# Substitutions in an antibody Fv directed at a heparinase II/III-like domain

The target was a heparinase II/III-like C-terminal domain-containing protein from Caulobacteraceae.

Target sequence: MAIRFHLAPNVRATIARDQRSVLIQGPTTPAWWLRNDAAEVAIEHSVHYEDGLPRQTSQVVLRARAPAGAGARIRWKLAQVPPQA

Starting Fv, with VH and VL each numbered sequentially: VH: EVQLVQSGAEVKKPGSSVKVSCKASGYTYTDYDMHWVRQAPGQGLEWIGYISDFFDELKYAQKFQGRVTLTSDKSTSTAYMELSSLRSEDTAVYYCARSTIPLLSFQVWGQGTTVTVSS VL: DIQMTQSPSSLSASVGDRVTITCRASEHIYIFLSWYQQKPGKVPKLLIYNAKNLAEGVPSRFSGSGSGTDFTLTISSLQPEDVATYYCQHVYDDALTFGQGTRLEIK

All structures and changes in binding were computed, with each variant judged by how a structure prediction model scored its interface, and nothing was measured at the bench.

1. The first variant combined VH D56S with VL D94T. In the starting design, VH D56 in CDR-H2 formed a salt bridge with target R75, while VL D94 in CDR-L3 only grazed target R20. The pair was predicted to be harmless but brought no gain, so the starting Fv remained the working design. VH S56 had no lasting contact, and VL T94 lay at the edge of target D18. Hydrogen bonds from VH Y50 to target R20 and from VH F55 to target R75 also disappeared. The VH D56 salt bridge therefore seemed dispensable here, perhaps because an ion pair often gains little over the hydration of its separate charges.

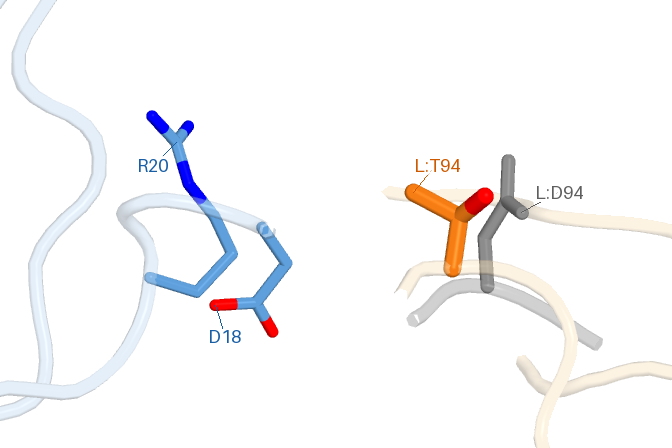
VL D94T is shown with target D18 and R20, with the old side chain in gray, the new one in orange and the target residues in blue. Throughout, dashed lines are the polar contacts of just the one model drawn; the description keeps to bonds found in a majority of the models.

2. VL I31E/V91W changed a CDR-L1 isoleucine that brushed target L23 and a CDR-L3 valine that just reached target R17. The modelled interaction got stronger, and the variant became the working design. VL W91 packed against target R17, whereas VL E31 made only glancing contact with target Q25. Elsewhere, VL K52 gained a backbone hydrogen bond to target Q84, and VH Y50 lost its bond to target R20. An indole ring offers a broad, electron-rich face to arginine, which could account for the gain, but neither substitution was tested alone.

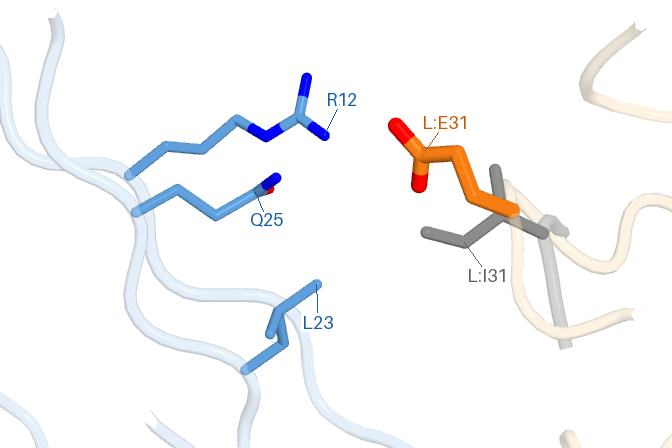
VL I31E is shown near target R12, L23 and Q25.

3. VH F55L replaced a CDR-H2 phenylalanine that nestled among target R35, N36, D37 and R75 and made a backbone hydrogen bond to that last arginine. The substitution was predicted to destabilize the complex severely and was discarded. The model could no longer place the Fv reliably, so no new contacts could be assigned. Since leucine is also hydrophobic, the site probably depended on the size and flatness of the ring, which suit packing against arginine side chains.

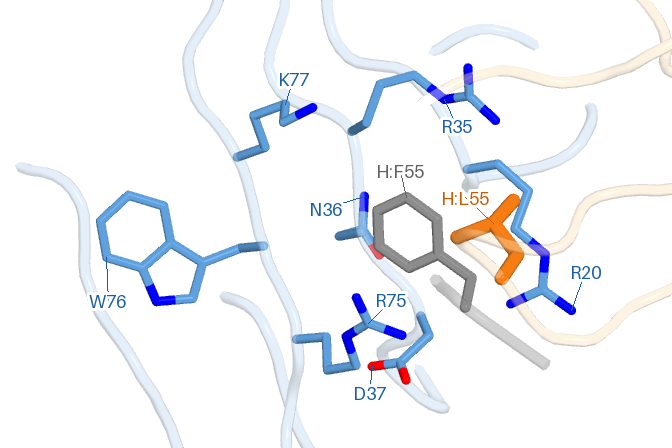
VH F55L is shown amid target R20, R35, N36, D37, R75, W76 and K77.

4. VL F32Y added a hydroxyl group to a CDR-L1 ring that rested against target A16, L23 and W33. This variant was far inferior by the score, and phenylalanine was retained. No dependable binding orientation emerged. A plausible explanation was that the nonpolar patch had neither room for the hydroxyl nor a hydrogen-bonding partner to replace the water it would shed on burial.

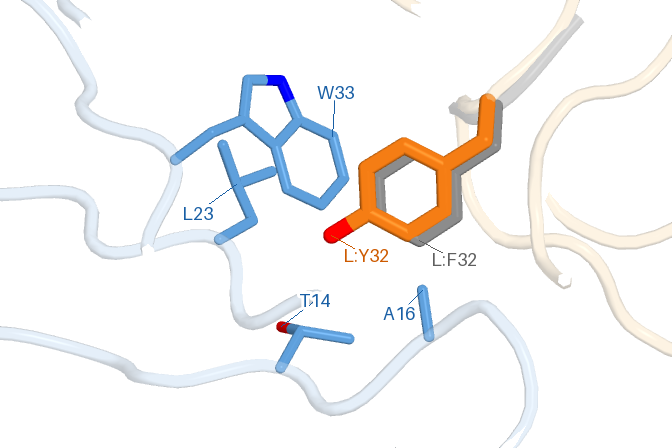
VL F32Y is laid onto the earlier design's pose beside target T14, A16, L23 and W33.

5. In VL Y30I/N53D, the outgoing CDR-L1 tyrosine had leaned on target T14, and the CDR-L2 asparagine had both packed against and hydrogen-bonded to target Q84. The modelled interaction got weaker, and neither substitution was kept. VL I30 still met target T14, but VL D53 had no persistent partner. The VL K52 bond to target Q84 was lost, as was the packing of VL W91 on target R17 and of VH I101 on target R35. VH K59 also came close to the like-charged target R20. A carboxylate, which is costly to strip of water, may have disengaged CDR-L2, although the isoleucine could have contributed to these scattered changes.

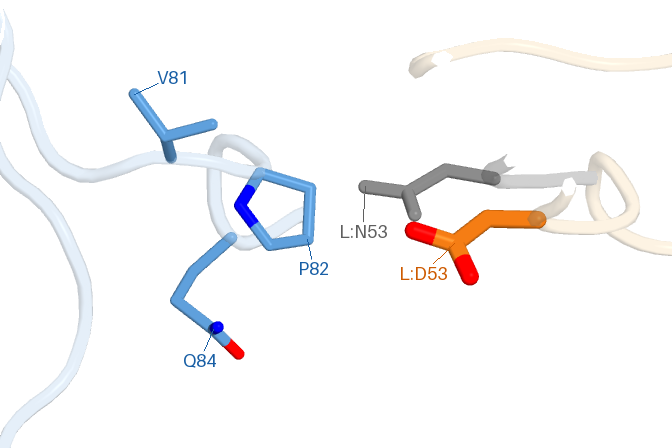
VL N53D is shown alongside target V81, P82 and Q84.

6. VH P102A altered a CDR-H3 proline that lay against target A79 and Q80 and shared a backbone hydrogen bond with target W33. The substitution was predicted to be helpful and entered the working design. VH A102 only skimmed target W33 and the stretch from A79 to P82. Its neighbor VH I101, however, now packed against target A79, and the backbone hydrogen bond to target Q84 passed from VL K52 to VL L54. The alanine's own contacts did not explain the gain. Removing the proline ring may have let the loop settle more comfortably against the target.

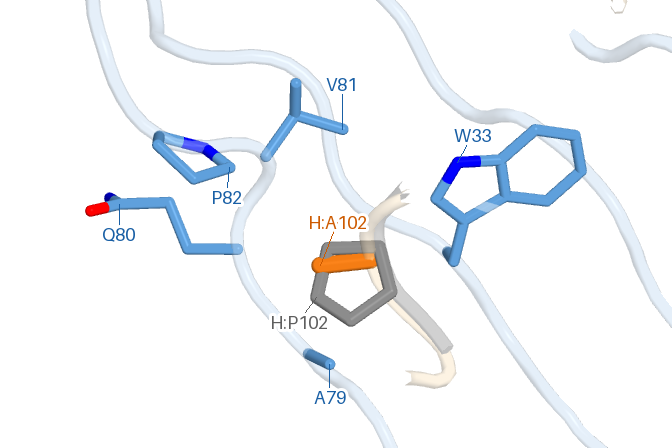
VH P102A is shown with target W33, A79, Q80, V81 and P82.

7. VL N53Q lengthened by a methylene group the CDR-L2 side chain that packed against target Q84. The modelled interaction was essentially unchanged, and the working design kept its asparagine. Glutamine preserved the packing, although the backbone hydrogen bond between VL L54 and target Q84 was lost. The position apparently had room for a longer neutral amide, and the neighboring bond seemed to matter little.

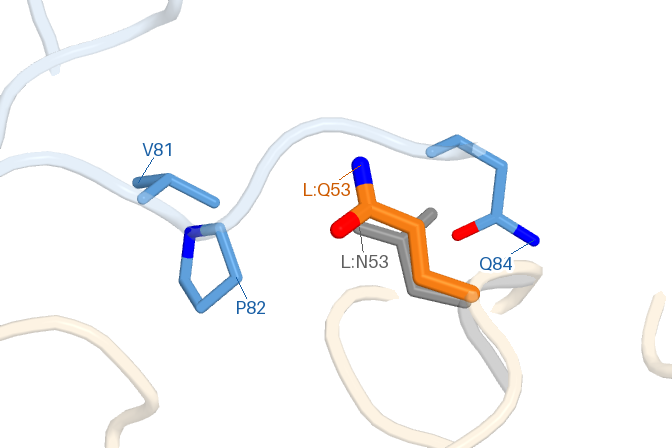
VL N53Q is shown next to target V81, P82 and Q84.

8. VL N53A cut the same asparagine, still resting on target Q84, back to a methyl side chain. The change was predicted to be neutral and was not adopted. Alanine also packed against target Q84, suggesting that the amide was unnecessary. The tolerance of both glutamine and alanine fitted the idea that negative charge had been a liability in variant 5, though that variant had a different background and a second substitution.

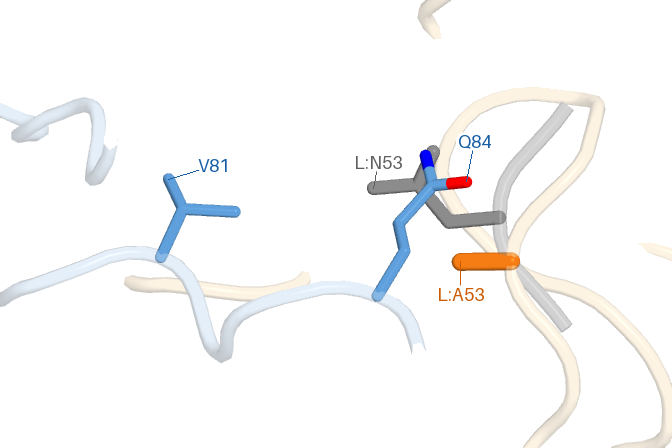
VL N53A is shown with target V81 and Q84.

9. VH S52T/L104G changed a CDR-H2 serine in marginal contact with target R35 and a CDR-H3 leucine that packed against target R17 and W33. The variant was inferior by the score and was set aside. VH T52 remained marginal, and VH G104 scarcely reached target R17. Contacts shifted around them: among other changes, VH A102 settled onto target W33, while VH Y50 lost a hydrogen bond to target R17 and VH I101 left target A79. Glycine probably left a gap and loosened the loop, but an effect of the branched threonine could not be excluded.

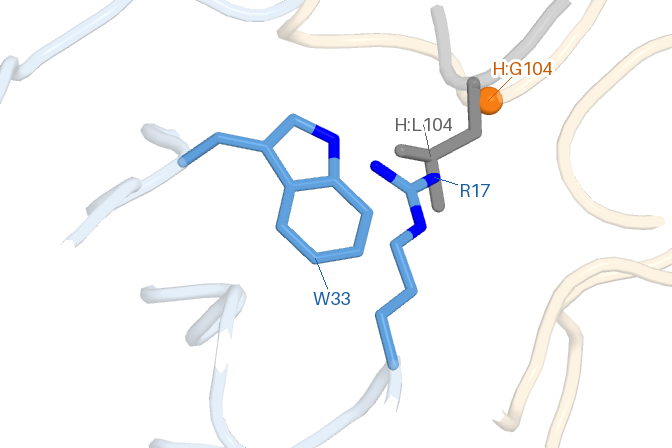
VH L104G is shown beside target R17 and W33.

10. VH F54T was paired with VL Y92D. The CDR-H2 phenylalanine had lain against target R75 and K77, with a backbone hydrogen bond to the arginine. The CDR-L3 tyrosine had covered target A16 and bonded to target R17, backbone to backbone. The modelled interaction got much weaker, and the working design stood. The predicted placement was too uncertain for contacts to be read. Exchanging aromatic rings for small polar groups presumably removed support from both chains, but this variant could not apportion the damage.

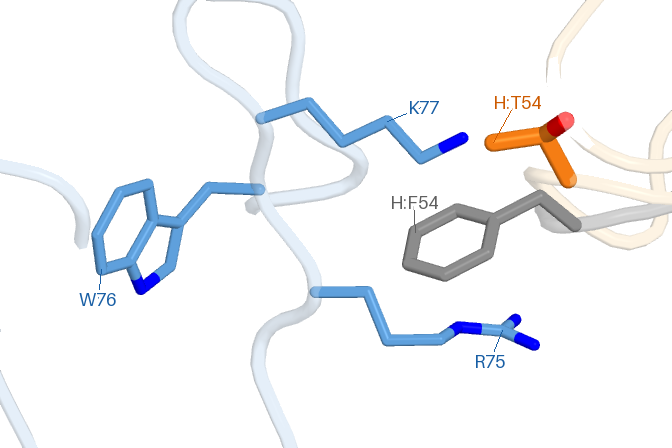
VH F54T is superimposed on the earlier design's pose with target R75, W76 and K77.

11. VH E57D shortened a CDR-H2 glutamate that formed a salt bridge with target R35, and the accompanying VL F32V removed the ring touching target T14, A16, L23 and W33. Together they were predicted to be harmless, without an advantage that would carry them forward. VH D57 paired with both target R20 and R35, while VL V32 packed only against target W33. VH F55 gained contact with target K77, and VL N53 bonded to the backbone of target P82. These additions may have offset the lost packing. Set beside variant 4, the result suggested that VL position 32 accepted a smaller nonpolar group more readily than a larger, more polar one.

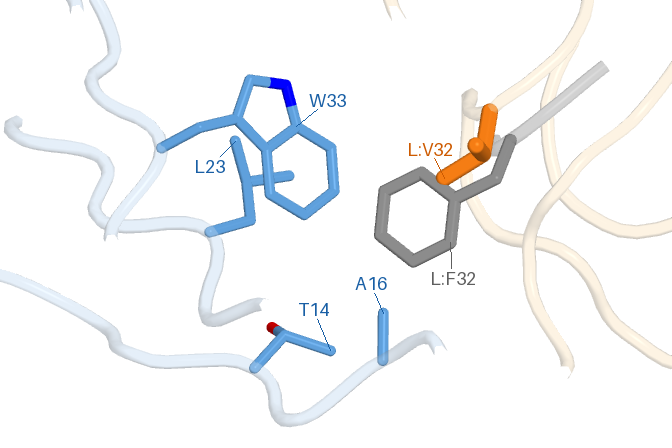
VL F32V is shown among target T14, A16, L23 and W33.

12. VL Y92D was next made alone, replacing the tyrosine that contacted target A16 and the backbone of target R17. It was predicted to be very harmful and was rejected. VL D92 held no stable contact, and the disturbance reached the other chain. VH D31 lost its salt bridge to target K77, VH Y50 lost its bond to target R17, and VH E57 switched from target R35 to R20. New packing of VH F54 on target W76 and VL I2 on target R17 did not compensate. Aspartate may have unseated CDR-L3, possibly through repulsion from target D18. Because this substitution sufficed for a large predicted loss, the effect of VH F54T in variant 10 remained unknown.

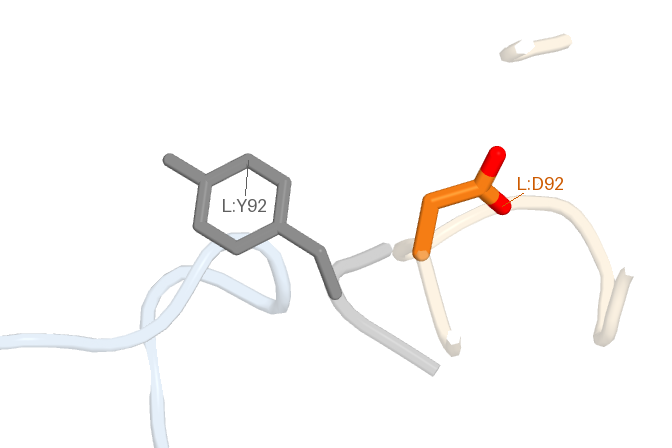
VL Y92D is shown with the old binder laid onto the new pose and no target residue near enough to be drawn.

13. VH Y32D/S105A was combined with VL Y30H. Neither VH Y32 in CDR-H1 nor VH S105 in CDR-H3 had touched the target consistently, whereas VL Y30 had rested on target T14. The variant was superior by the score, and all three substitutions joined the working design. The new VH residues still lacked regular contacts, and VL H30 stayed on target T14. Elsewhere, salt bridges formed from VH D33 to target R17 and from VH E57 to target R20, and the backbones of VL W91 and target R17 became hydrogen-bonded. These gains seemingly outweighed the loss of hydrogen bonds from VH F55 to target R75 and VL Y49 to target P82, and of VL Y92 packing on target A16. Added negative charge may have suited this basic surface, but no single substitution could be credited.

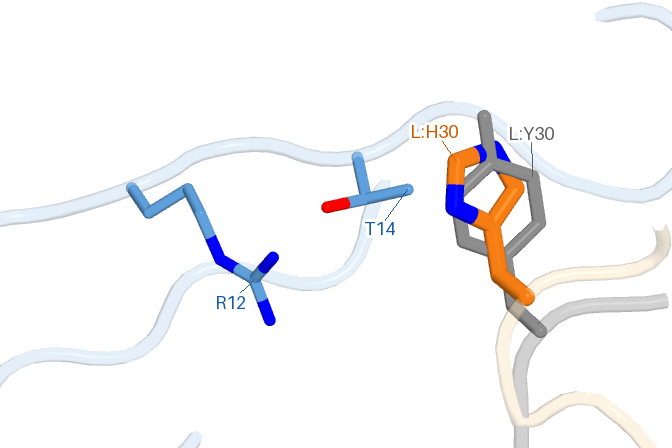
VL Y30H is shown near target R12 and T14.

14. VL W91I exchanged the CDR-L3 tryptophan that both packed against target R17 and bonded to its backbone. The variant was about level by the score, so tryptophan stayed. VL I91 kept the backbone bond, and VL L96 took up packing against target R17. Meanwhile, VL D94 lost a salt bridge to target R17 and a backbone hydrogen bond to target D18. In this background the indole appeared replaceable, perhaps because the backbone pairing survived and a nearby side chain could cover the arginine.

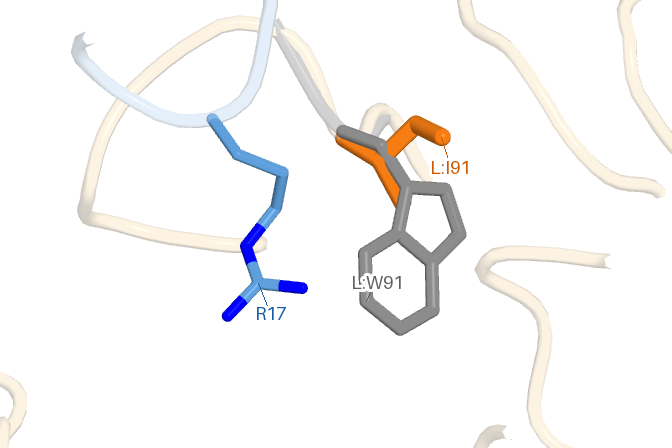
VL W91I is shown with target R17.

15. VH L104N placed an amide of similar size where the CDR-H3 leucine had pressed against target R17 and W33. The substitution was predicted to stabilize the complex and was adopted. VH N104 retained the packing on target W33 and formed a hydrogen bond to target R17. VL Y49 regained its bond to the backbone of target P82, although VL D94 gave up its salt bridge to target R17 and its bond to target D18. Asparagine probably suited this mixed site because it filled space that glycine had left empty in variant 9, while offering the arginine an acceptor that leucine lacked.

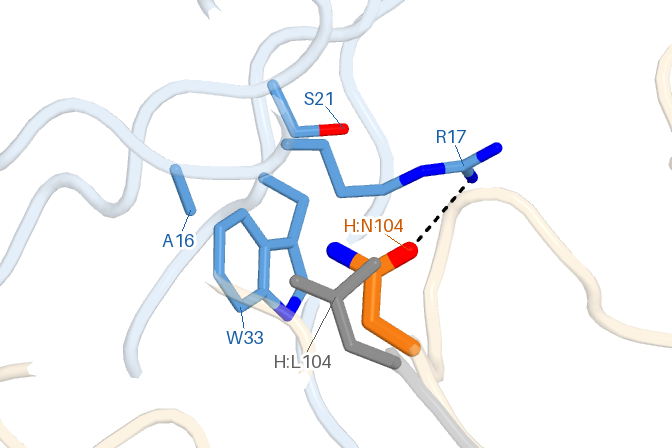
VH L104N is shown with target A16, R17, S21 and W33.

Variant 15 was the best design overall. It carried VH Y32D/P102A/L104N/S105A and VL Y30H/I31E/V91W, had a confidently modelled interface, and was far superior to the starting Fv by the score.

Final sequence: VH: EVQLVQSGAEVKKPGSSVKVSCKASGYTYTDDDMHWVRQAPGQGLEWIGYISDFFDELKYAQKFQGRVTLTSDKSTSTAYMELSSLRSEDTAVYYCARSTIALNAFQVWGQGTTVTVSS VL: DIQMTQSPSSLSASVGDRVTITCRASEHIHEFLSWYQQKPGKVPKLLIYNAKNLAEGVPSRFSGSGSGTDFTLTISSLQPEDVATYYCQHWYDDALTFGQGTRLEIK

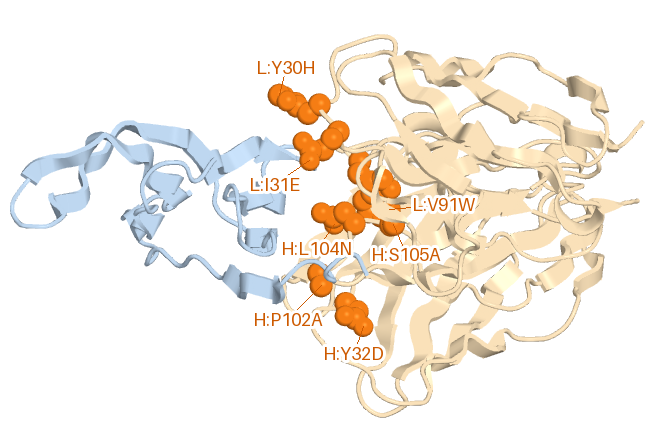
The whole final complex is shown with the target in pale blue, the binder in pale orange and the side chains that differ from the start as orange spheres.

Taken together, the predictions favored a binder that met the target's basic residues with both acidic and aromatic side chains. In the final model, VH D31 paired with target K77, VH D33 with target R17 and R35, and VH E57 with target R20 and R35. Aspartate also served at VH position 57 in a double variant, and the bridge from VH D56 to target R75 appeared optional. Phenylalanine was strongly preferred to leucine at VH position 55, against target R35 and R75, with VH F54 packing alongside.

Around target R17 and W33, the models favored backbone pairing through VL positions 91 and 92, with a bulky hydrophobic residue at the first and tyrosine retained at the second. They also favored asparagine at VH position 104, where it could both pack and hydrogen-bond, alanine over proline at VH position 102, and a nonpolar side chain at VL position 32. VL position 53 accepted each neutral residue tried.

The clearest predicted liabilities were leucine at VH position 55, tyrosine at VL position 32 and aspartate at VL position 92. Glycine at VH position 104 and aspartate at VL position 53 also looked worth avoiding, though less certainly, since each was tried only alongside another substitution.